Shaping a nanobody against a Lokiarchaeota DUF4129 protein

The target, a DUF4129 domain-containing protein from Candidatus Lokiarchaeota: MAKKKKGKSTGQSFDLSGKLKNIQTLVLTKRPKEAIAYQYMLFTMICGMKYREAKHPSQSIRDFAMTMVRNHSLNPANVYPFVQEVEHIIYGGRQPDNEAYQRSLERFGEVFREITGKKLPKL

The starting nanobody: QVQLVETGGGLVQAGGSLRLSCVASGGTSSIFKMGWFRQAPGKERDFVAGIIFAGNTPYYQDSVKGRFTISRDNAKNTVYLQMNSLKPEDTAVYYCKADVPSSGEYGFAIDVWGRGTLVTVSS

Predicted complex (target, then binder):
């Protein structure tokens, strides 16, 4: 039995709390589109850390989501709507309204909980 | 602390059916998701089916949709995988997995794995 990767929380504490607060800061400074893009960036970062599977630049954001479902059992009922919303907002011409932002945040929260086991802190 | 025991594997002819069981014990109230993975010799472990405890929501890898059904008996802390229309390519060791929140701040959910049960589908 190789005592390989420790199953405990690591000492590698990239500042997740600070990164989560950036989402709130972007909304408070009237940049909700950027806040949603940041949610997606965090999604890829925590997936890469937990699963050791980074998003390659050649992958679409949908391709990466499909890989996370297929290889790591993320729930497609949460991941696919989250990524589809991110795509729509990032490539759309308008800032998302509050309802769209809240829906995105809720979906990010469900994915965050699957990866971390914890509720997304109130942002 | 959470322990998982799989049962129900065996030898079956193509087109046949098997039902796998995974019984969880120890600290089971913290489990928020369970699922099945499988590993054929020389291959990486692949996701098969999962169930989110909140809402009791099942989801599946595309290759098994319509043939496999995951279900849960909360009273027995047991998750089942009903496998119908089995094919030789379903031959693998099937592992049960439970997702448990980390006790550490900023940790990822802990994967708890069973020992596996062998399913052999003969042509």
């Amino acid at each position: 039995m190789a005592k390989k990767k420790k199953g405990k929380s690591t000492g590698q504490s990239f500042d997740l709390s600070g990164k989560l607060k950036n989402i709130q800061t972007l909304v408070l400074t009237k940049r909700p589109k950027e806040a949603i893009a940041y949610q997606y960036m965090l999604f890829t970062m925590i997936c890469g850390m937990k699963y050791r599977e980074a998003k390659h630049p050649s992958q679409s954001i949908r391709d990466f989501a499909m890989t996370m479902v297929r290889n790591h059992s993320l729930n497609p009922a949460n991941v696919y709507p989250f990524v589809q919303e991110v795509e729509h907002i990032i490539y759309g011409g308008r800032q998302p309204d509050n309802e769209a932002y809240q829906r995105s945040l809720e979906r990010f929260g469900e994915v965050f909980r699957e990866i971390t086991g914890k509720k997304l802190p109130k942002l | 602390q959470v322990q998982l025991v799989e049962t129900g594997g065996g030898l079956v002819q193509a087109g046949g059916s098997l039902r796998l069981s995974c019984v969880a014990s120890g600290g089971t109230s913290s489990i928020f998701k369970m699922g099945w993975f499988r590993q054929a010799p020389g291959k990486e472990r692949d996701f098969v089916a999962g169930i989110i405890f909140a809402g009791n929501t099942p989801y599946y890898q595309d290759s098994v949709k319509g043939r496999f059904t995951i279900s849960r008996d909360n009273a027995k802390n047991t998750v089942y995988l009903q496998m119908n229309s089995l094919k030789p390519e379903d031959t693998a060791v099937y592992y049960c997995k439970a997702d448990v929140p980390s006790s550490g701040e900023y940790g990822f959910a802990i994967d708890v794995w069973g020992r596996g049960t062998l399913v052999t589908v003969s042509s």

The target site includes helical residues Ile46, Met49, Lys50 and Glu114 to Thr116, with loops around Phe14, Ser73 and Lys118. All structures and outcomes here are computed, not measured, and real binding may differ. Numbering runs sequentially along each chain, without an antibody scheme. Substitutions are always in the binder, made on the current lead, the best design so far.

Round 1. In CDR3, Phe108 rests against target Ile46, Met49, Lys50 and Ile115, and Asp111 forms a salt bridge with that lysine. A basic question first: what does Phe108→Val/Asp111→Glu do to affinity? Prediction: it raises it greatly, and this becomes the current lead. Val108 keeps the same neighbours, Glu111 lies against target Lys50 without the bridge, and binder Lys97 gains a hydrogen bond to target Ser73. Valine may fit this largely hydrophobic patch better, though either substitution could be responsible.

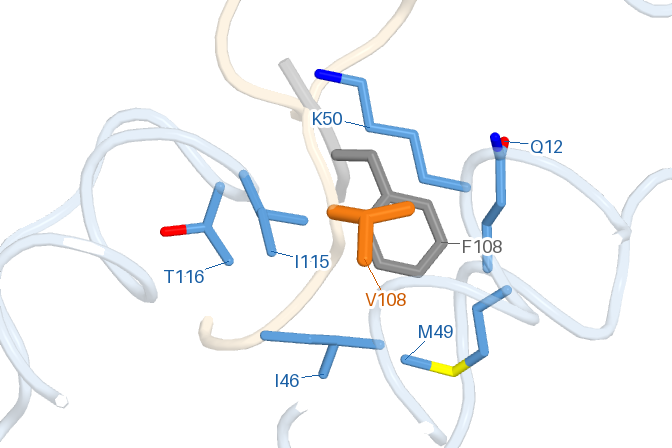
Phe108→Val beside target Ile46, Met49, Lys50 and Ile115, with the old side chain gray, the new orange and the target blue. Throughout, dashed lines are the polar contacts of just the one model drawn; the text follows the consensus of the predictions, so the two can differ.

Round 2. Phe32 in CDR1 touches target Glu114, Thr116 and Gly117. Tyr59 in CDR2 hydrogen-bonds to the target's Ser73 backbone and meets Asn75 and Pro76. How does Phe32→Ile/Tyr59→Pro affect affinity? Prediction: it falls sharply. No reliable complex emerges, perhaps because two rings and a hydrogen bond disappear together.

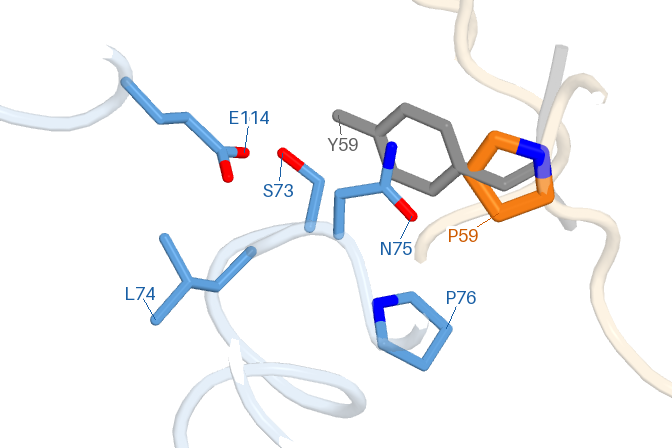
Tyr59→Pro beside target Ser73, Asn75 and Pro76.

Round 3. Ile52 in CDR2 meets target Asn75 and Glu114, while Val108 occupies the hydrophobic patch. Does Ile52→Tyr/Val108→Leu retain, exceed or fall short of the current lead's binding? Prediction: it falls short. Tyr52 adds hydrogen bonds to both neighbours, but Leu108 loses target Ile115, and binder Lys33 and Tyr59 lose some packing. The larger side chains may shift the fit.

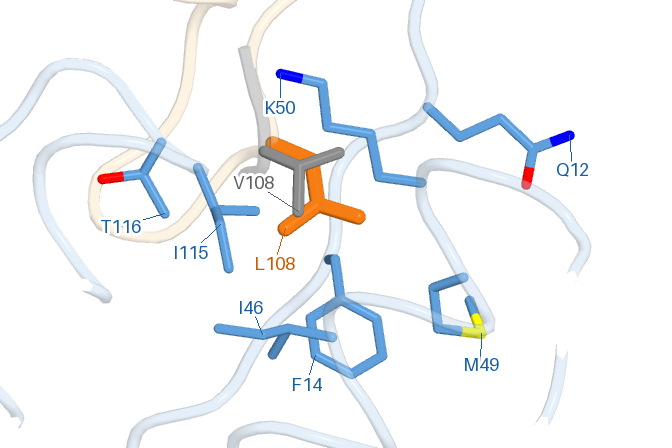
Val108→Leu among target Ile46, Met49, Lys50 and Ile115.

Round 4. In CDR3, Asp99 forms a salt bridge with target Lys50, and Tyr106 covers target Leu16, Ser17, Leu20 and Pro121. Recalling the contacts of Phe32 and Val108, what does Phe32→Ile/Asp99→Ala/Tyr106→Asp/Val108→Phe do to affinity? Prediction: it drops steeply. The model cannot place the binder confidently. Losing the bridge is one plausible cause among several.

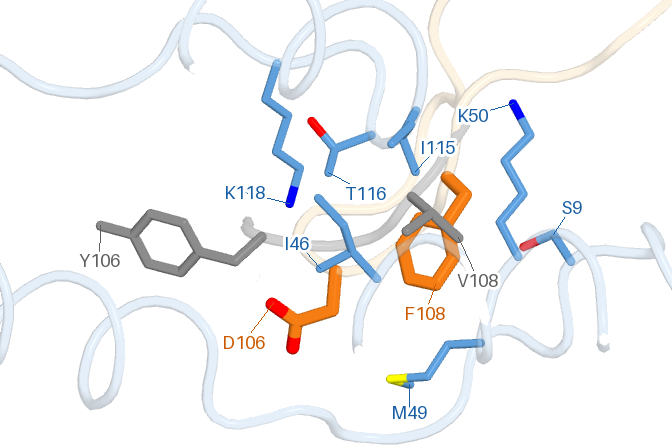
Val108→Phe and Tyr106→Asp near target Ile46, Met49, Ile115 and Lys118.

Round 5. Asp99 pairs with target Lys50, and Gly107 grazes target Thr116 and Lys118. What happens to affinity with Asp99→Val/Gly107→Asp? Prediction: a large loss, with no dependable pose. Valine cannot balance the lysine's charge, and the loop may also need glycine's flexibility.

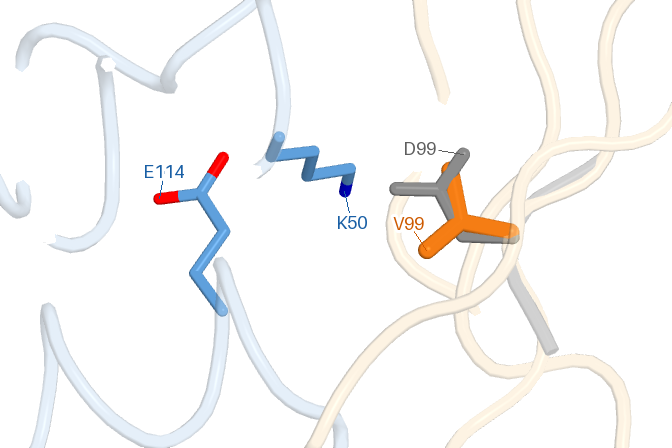
Asp99→Val, overlaid on the current lead's pose, near target Lys50 and Glu114.

Round 6. The Gly104 backbone hydrogen-bonds to target Lys118, which Glu105 only brushes. Does Gly104→Leu/Glu105→Asp match, beat or trail the current lead? Prediction: it trails far behind, without a settled binding position. Leucine might disfavor the backbone shape that glycine allows, though its effect is not isolated.

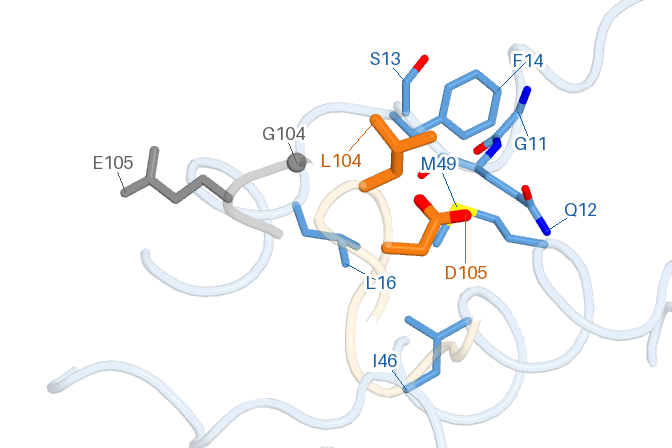
Gly104→Leu/Glu105→Asp, overlaid on the current lead's pose, near target Gln12, Phe14 and Leu16.

Round 7. Tyr59 bonds to the target's Ser73 backbone, and Asp99 to its Lys50. Simply put, what does Tyr59→Phe/Asp99→Phe do to affinity? Prediction: it reduces it severely, leaving the docking uncertain. Phenylalanine offers neither a hydroxyl nor a charge, so both polar links are presumably lost.

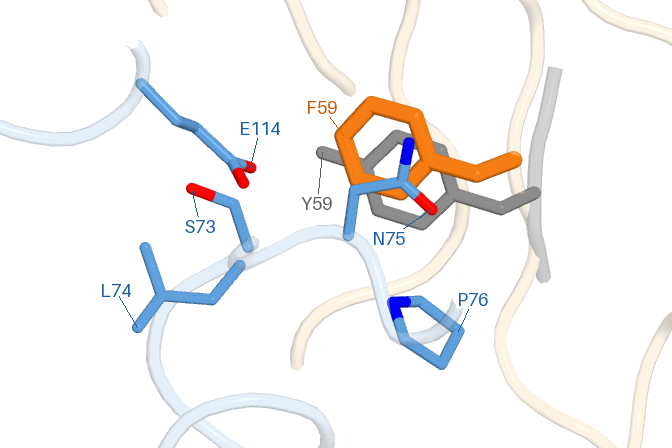
Tyr59→Phe beside target Ser73, Asn75 and Pro76.

Round 8. Lys97 hydrogen-bonds to target Ser73 and sits near the like-charged Lys50, which Glu111 touches. Ser103 skims target Lys118, and Val108 holds the patch. How does affinity respond to Lys97→Tyr/Ser103→Arg/Val108→Glu/Glu111→Thr? Prediction: it plunges, and no credible complex forms. Placing glutamate against hydrophobic residues could be costly, but the effects cannot be separated.

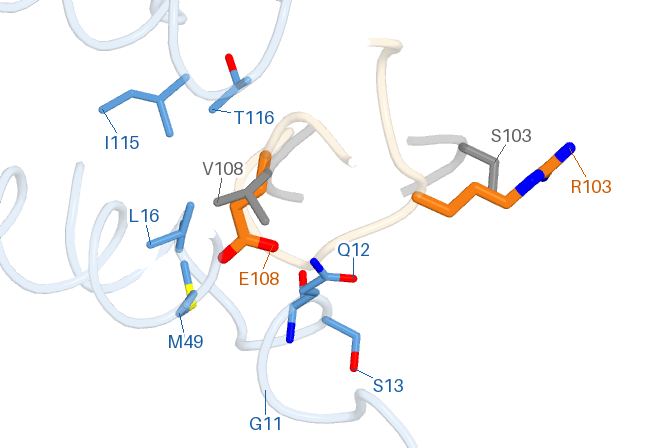
Val108→Glu and Ser103→Arg, overlaid on the current lead's pose, near target Leu16, Met49 and Ile115.

Round 9. Ile52 contacts target Asn75 and Glu114, while Ser103 hardly reaches target Lys118. Where does Ile52→Val/Ser103→Phe stand against the current lead's binding? Prediction: far below it, with no trustworthy pose. These modest contacts do not explain so large a loss.

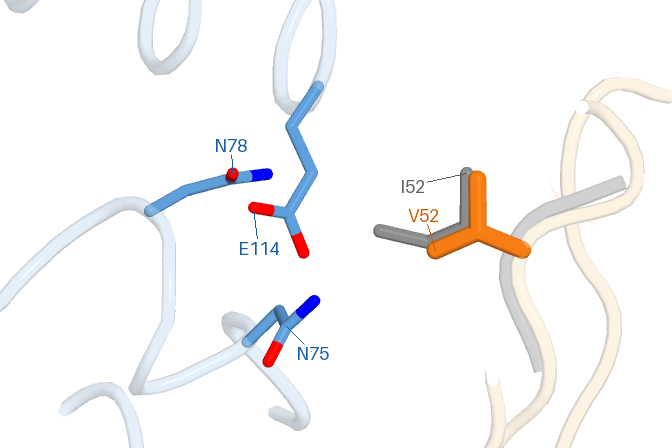
Ile52→Val, overlaid on the current lead's pose, near target Asn75, Asn78 and Glu114.

Round 10. Tyr106 lies across target Leu16, Ser17, Leu20 and Pro121. Ala109 touches target Thr116 and shares a backbone hydrogen bond with target Ile115. What does Tyr106→Asn/Ala109→Gly do to affinity? Prediction: it raises it, making this the current lead. Asn106 packs against target Phe14 to Leu16 and hydrogen-bonds to Leu16 and Ser17. Gly109 loses the backbone bond, while Val108 gains target Phe14. An amide suits exposed backbone, and glycine may help the loop adjust.

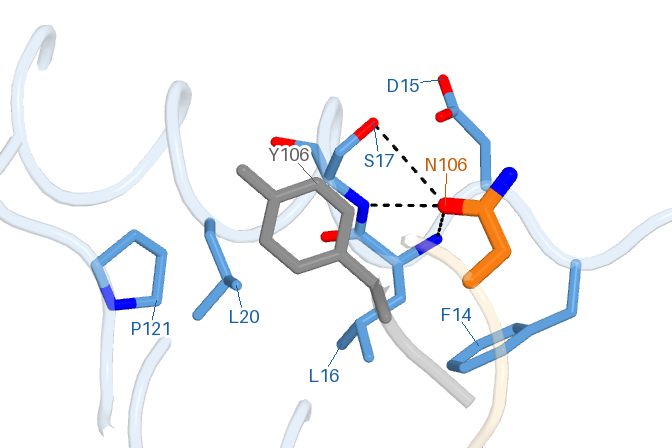
Tyr106→Asn beside target Phe14, Asp15, Leu16 and Ser17.

Round 11. Tyr59 still bonds to target Ser73, and Asp99 to target Lys50. What is the effect of Tyr59→Phe/Asp99→Tyr on affinity? Prediction: a steep decline, with no convincing placement. As in round 7, both links are removed, and a neutral tyrosine seems unable to make up for them.

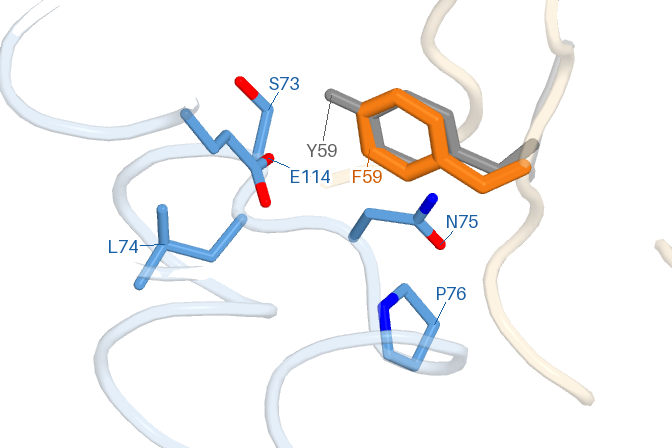
Tyr59→Phe near target Ser73, Leu74 and Asn75.

Round 12. Asn106 hydrogen-bonds to target Leu16 and Ser17, and Glu111 now rests on target Tyr51. Does Asn106→Tyr/Glu111→Asp retain, exceed or fall short of the current lead's binding? Prediction: it falls far short, and the pose is unresolved. Both residues were present in the starting design, so their value probably depends on neighbours such as binder positions 108 and 109.

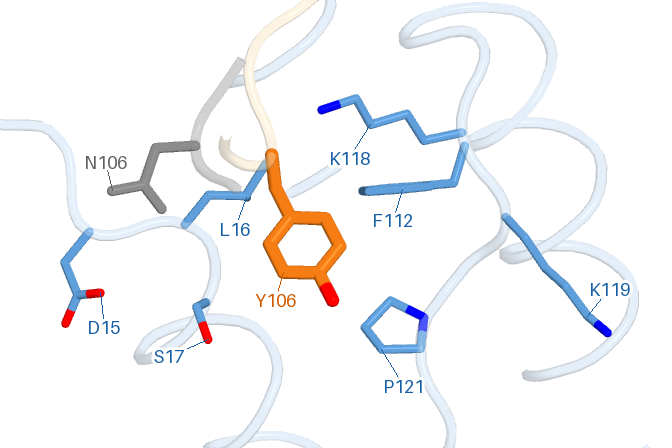
Asn106→Tyr near target Asp15, Leu16, Ser17 and Pro121.

Round 13. Lys97 hydrogen-bonds to target His72 and Ser73, and the Gly107 backbone to target Lys118. With Asn106 and Glu111 placed as just described, what does Lys97→Asn/Asn106→Ser/Gly107→Ser/Glu111→Pro do to affinity? Prediction: it reduces it. Asn97 makes no lasting contact, Ser106 has only a backbone bond to target Phe14, Ser107 loses its bond, and Pro111 meets target Lys50. The thinner hydrogen-bond network is a likely cause.

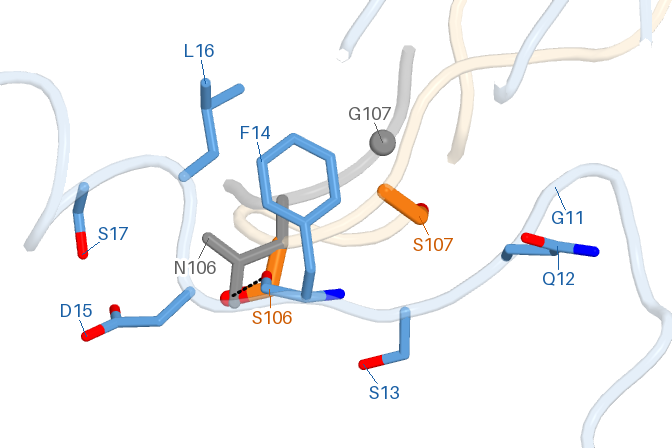
Asn106→Ser and Gly107→Ser near target Phe14, Asp15, Leu16 and Ser17.

Round 14. Pro101 grazes target Thr116 and Gly117, and Glu105 touches target Ser17. The Ser102 backbone bonds to target Lys118, which Ser103 brushes. How does Pro101→Gln/Ser102→Thr/Ser103→Asp/Glu105→Pro change affinity? Prediction: it rises, and this becomes the current lead. Gln101 packs against target Lys118 and Thr102 keeps the backbone bond, while Asp103 and Pro105 make little contact. Asn106 trades its backbone bond with target Ser17 for one with Phe14, and Glu111 gains a hydrogen bond to target His72. The substitutions may jointly reshape the loop.

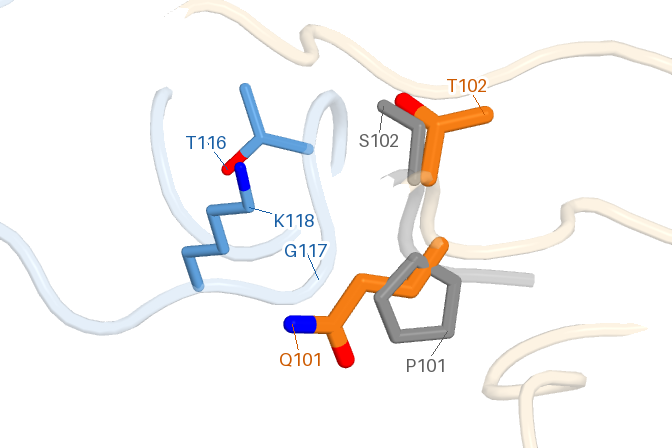
Pro101→Gln and Ser102→Thr beside target Thr116, Gly117 and Lys118.

Round 15. Thr57 in CDR2 skims target Asn75, and Asp103 skims target Lys118. Does Thr57→Ser/Asp103→Glu match, beat or trail the current lead? Prediction: it roughly matches it, so the current lead stays. Ser57 has no steady contact and Glu103 remains peripheral, which probably explains why these conservative changes matter little.

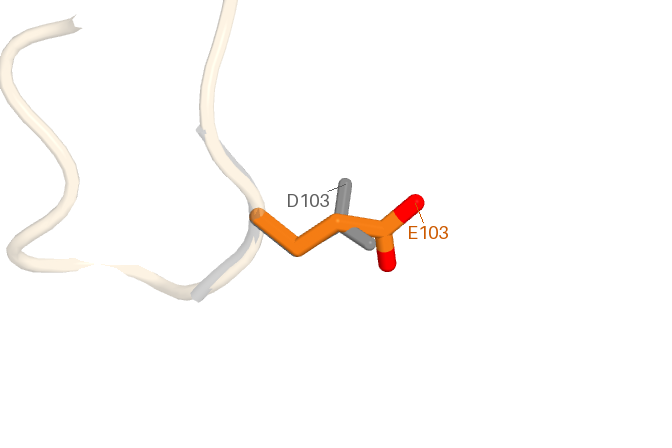
Asp103→Glu, with no target residue close enough to be drawn.

The best design carries rounds 1, 10 and 14, and is predicted to bind far better than the start: QVQLVETGGGLVQAGGSLRLSCVASGGTSSIFKMGWFRQAPGKERDFVAGIIFAGNTPYYQDSVKGRFTISRDNAKNTVYLQMNSLKPEDTAVYYCKADVQTDGPNGVGIEVWGRGTLVTVSS

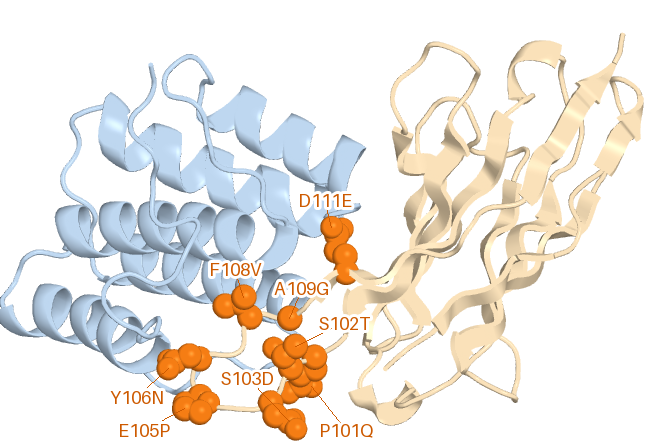
The final complex, with the target pale blue, the binder pale orange and side chains that differ from the start as orange spheres.

What does this target want? The predictions favor a compact hydrophobic Val108 against target Phe14, Ile46 and Met49, and an amide, Asn106, on the target backbone at Phe14 and Leu16. They favor acidic Asp99 opposite target Lys50, Glu111 reaching target His72, and a CDR3 shape that offers backbone at Thr102, Gly104 and Gly107 to target Lys118. Binder Lys33, Tyr59 and Lys97 hydrogen-bond to target Ser73, while salt bridges join binder Lys33 to target Glu114 and framework Asp46 to target Arg70. Binder Phe32 supplies a ring against target Ile115 to Gly117.

The predictions discourage removing the charge at binder position 99 or the tyrosine at 59, adding bulk or charge at 108, and replacing Gly104 or Gly107. Every round combines substitutions, so these preferences remain inferences.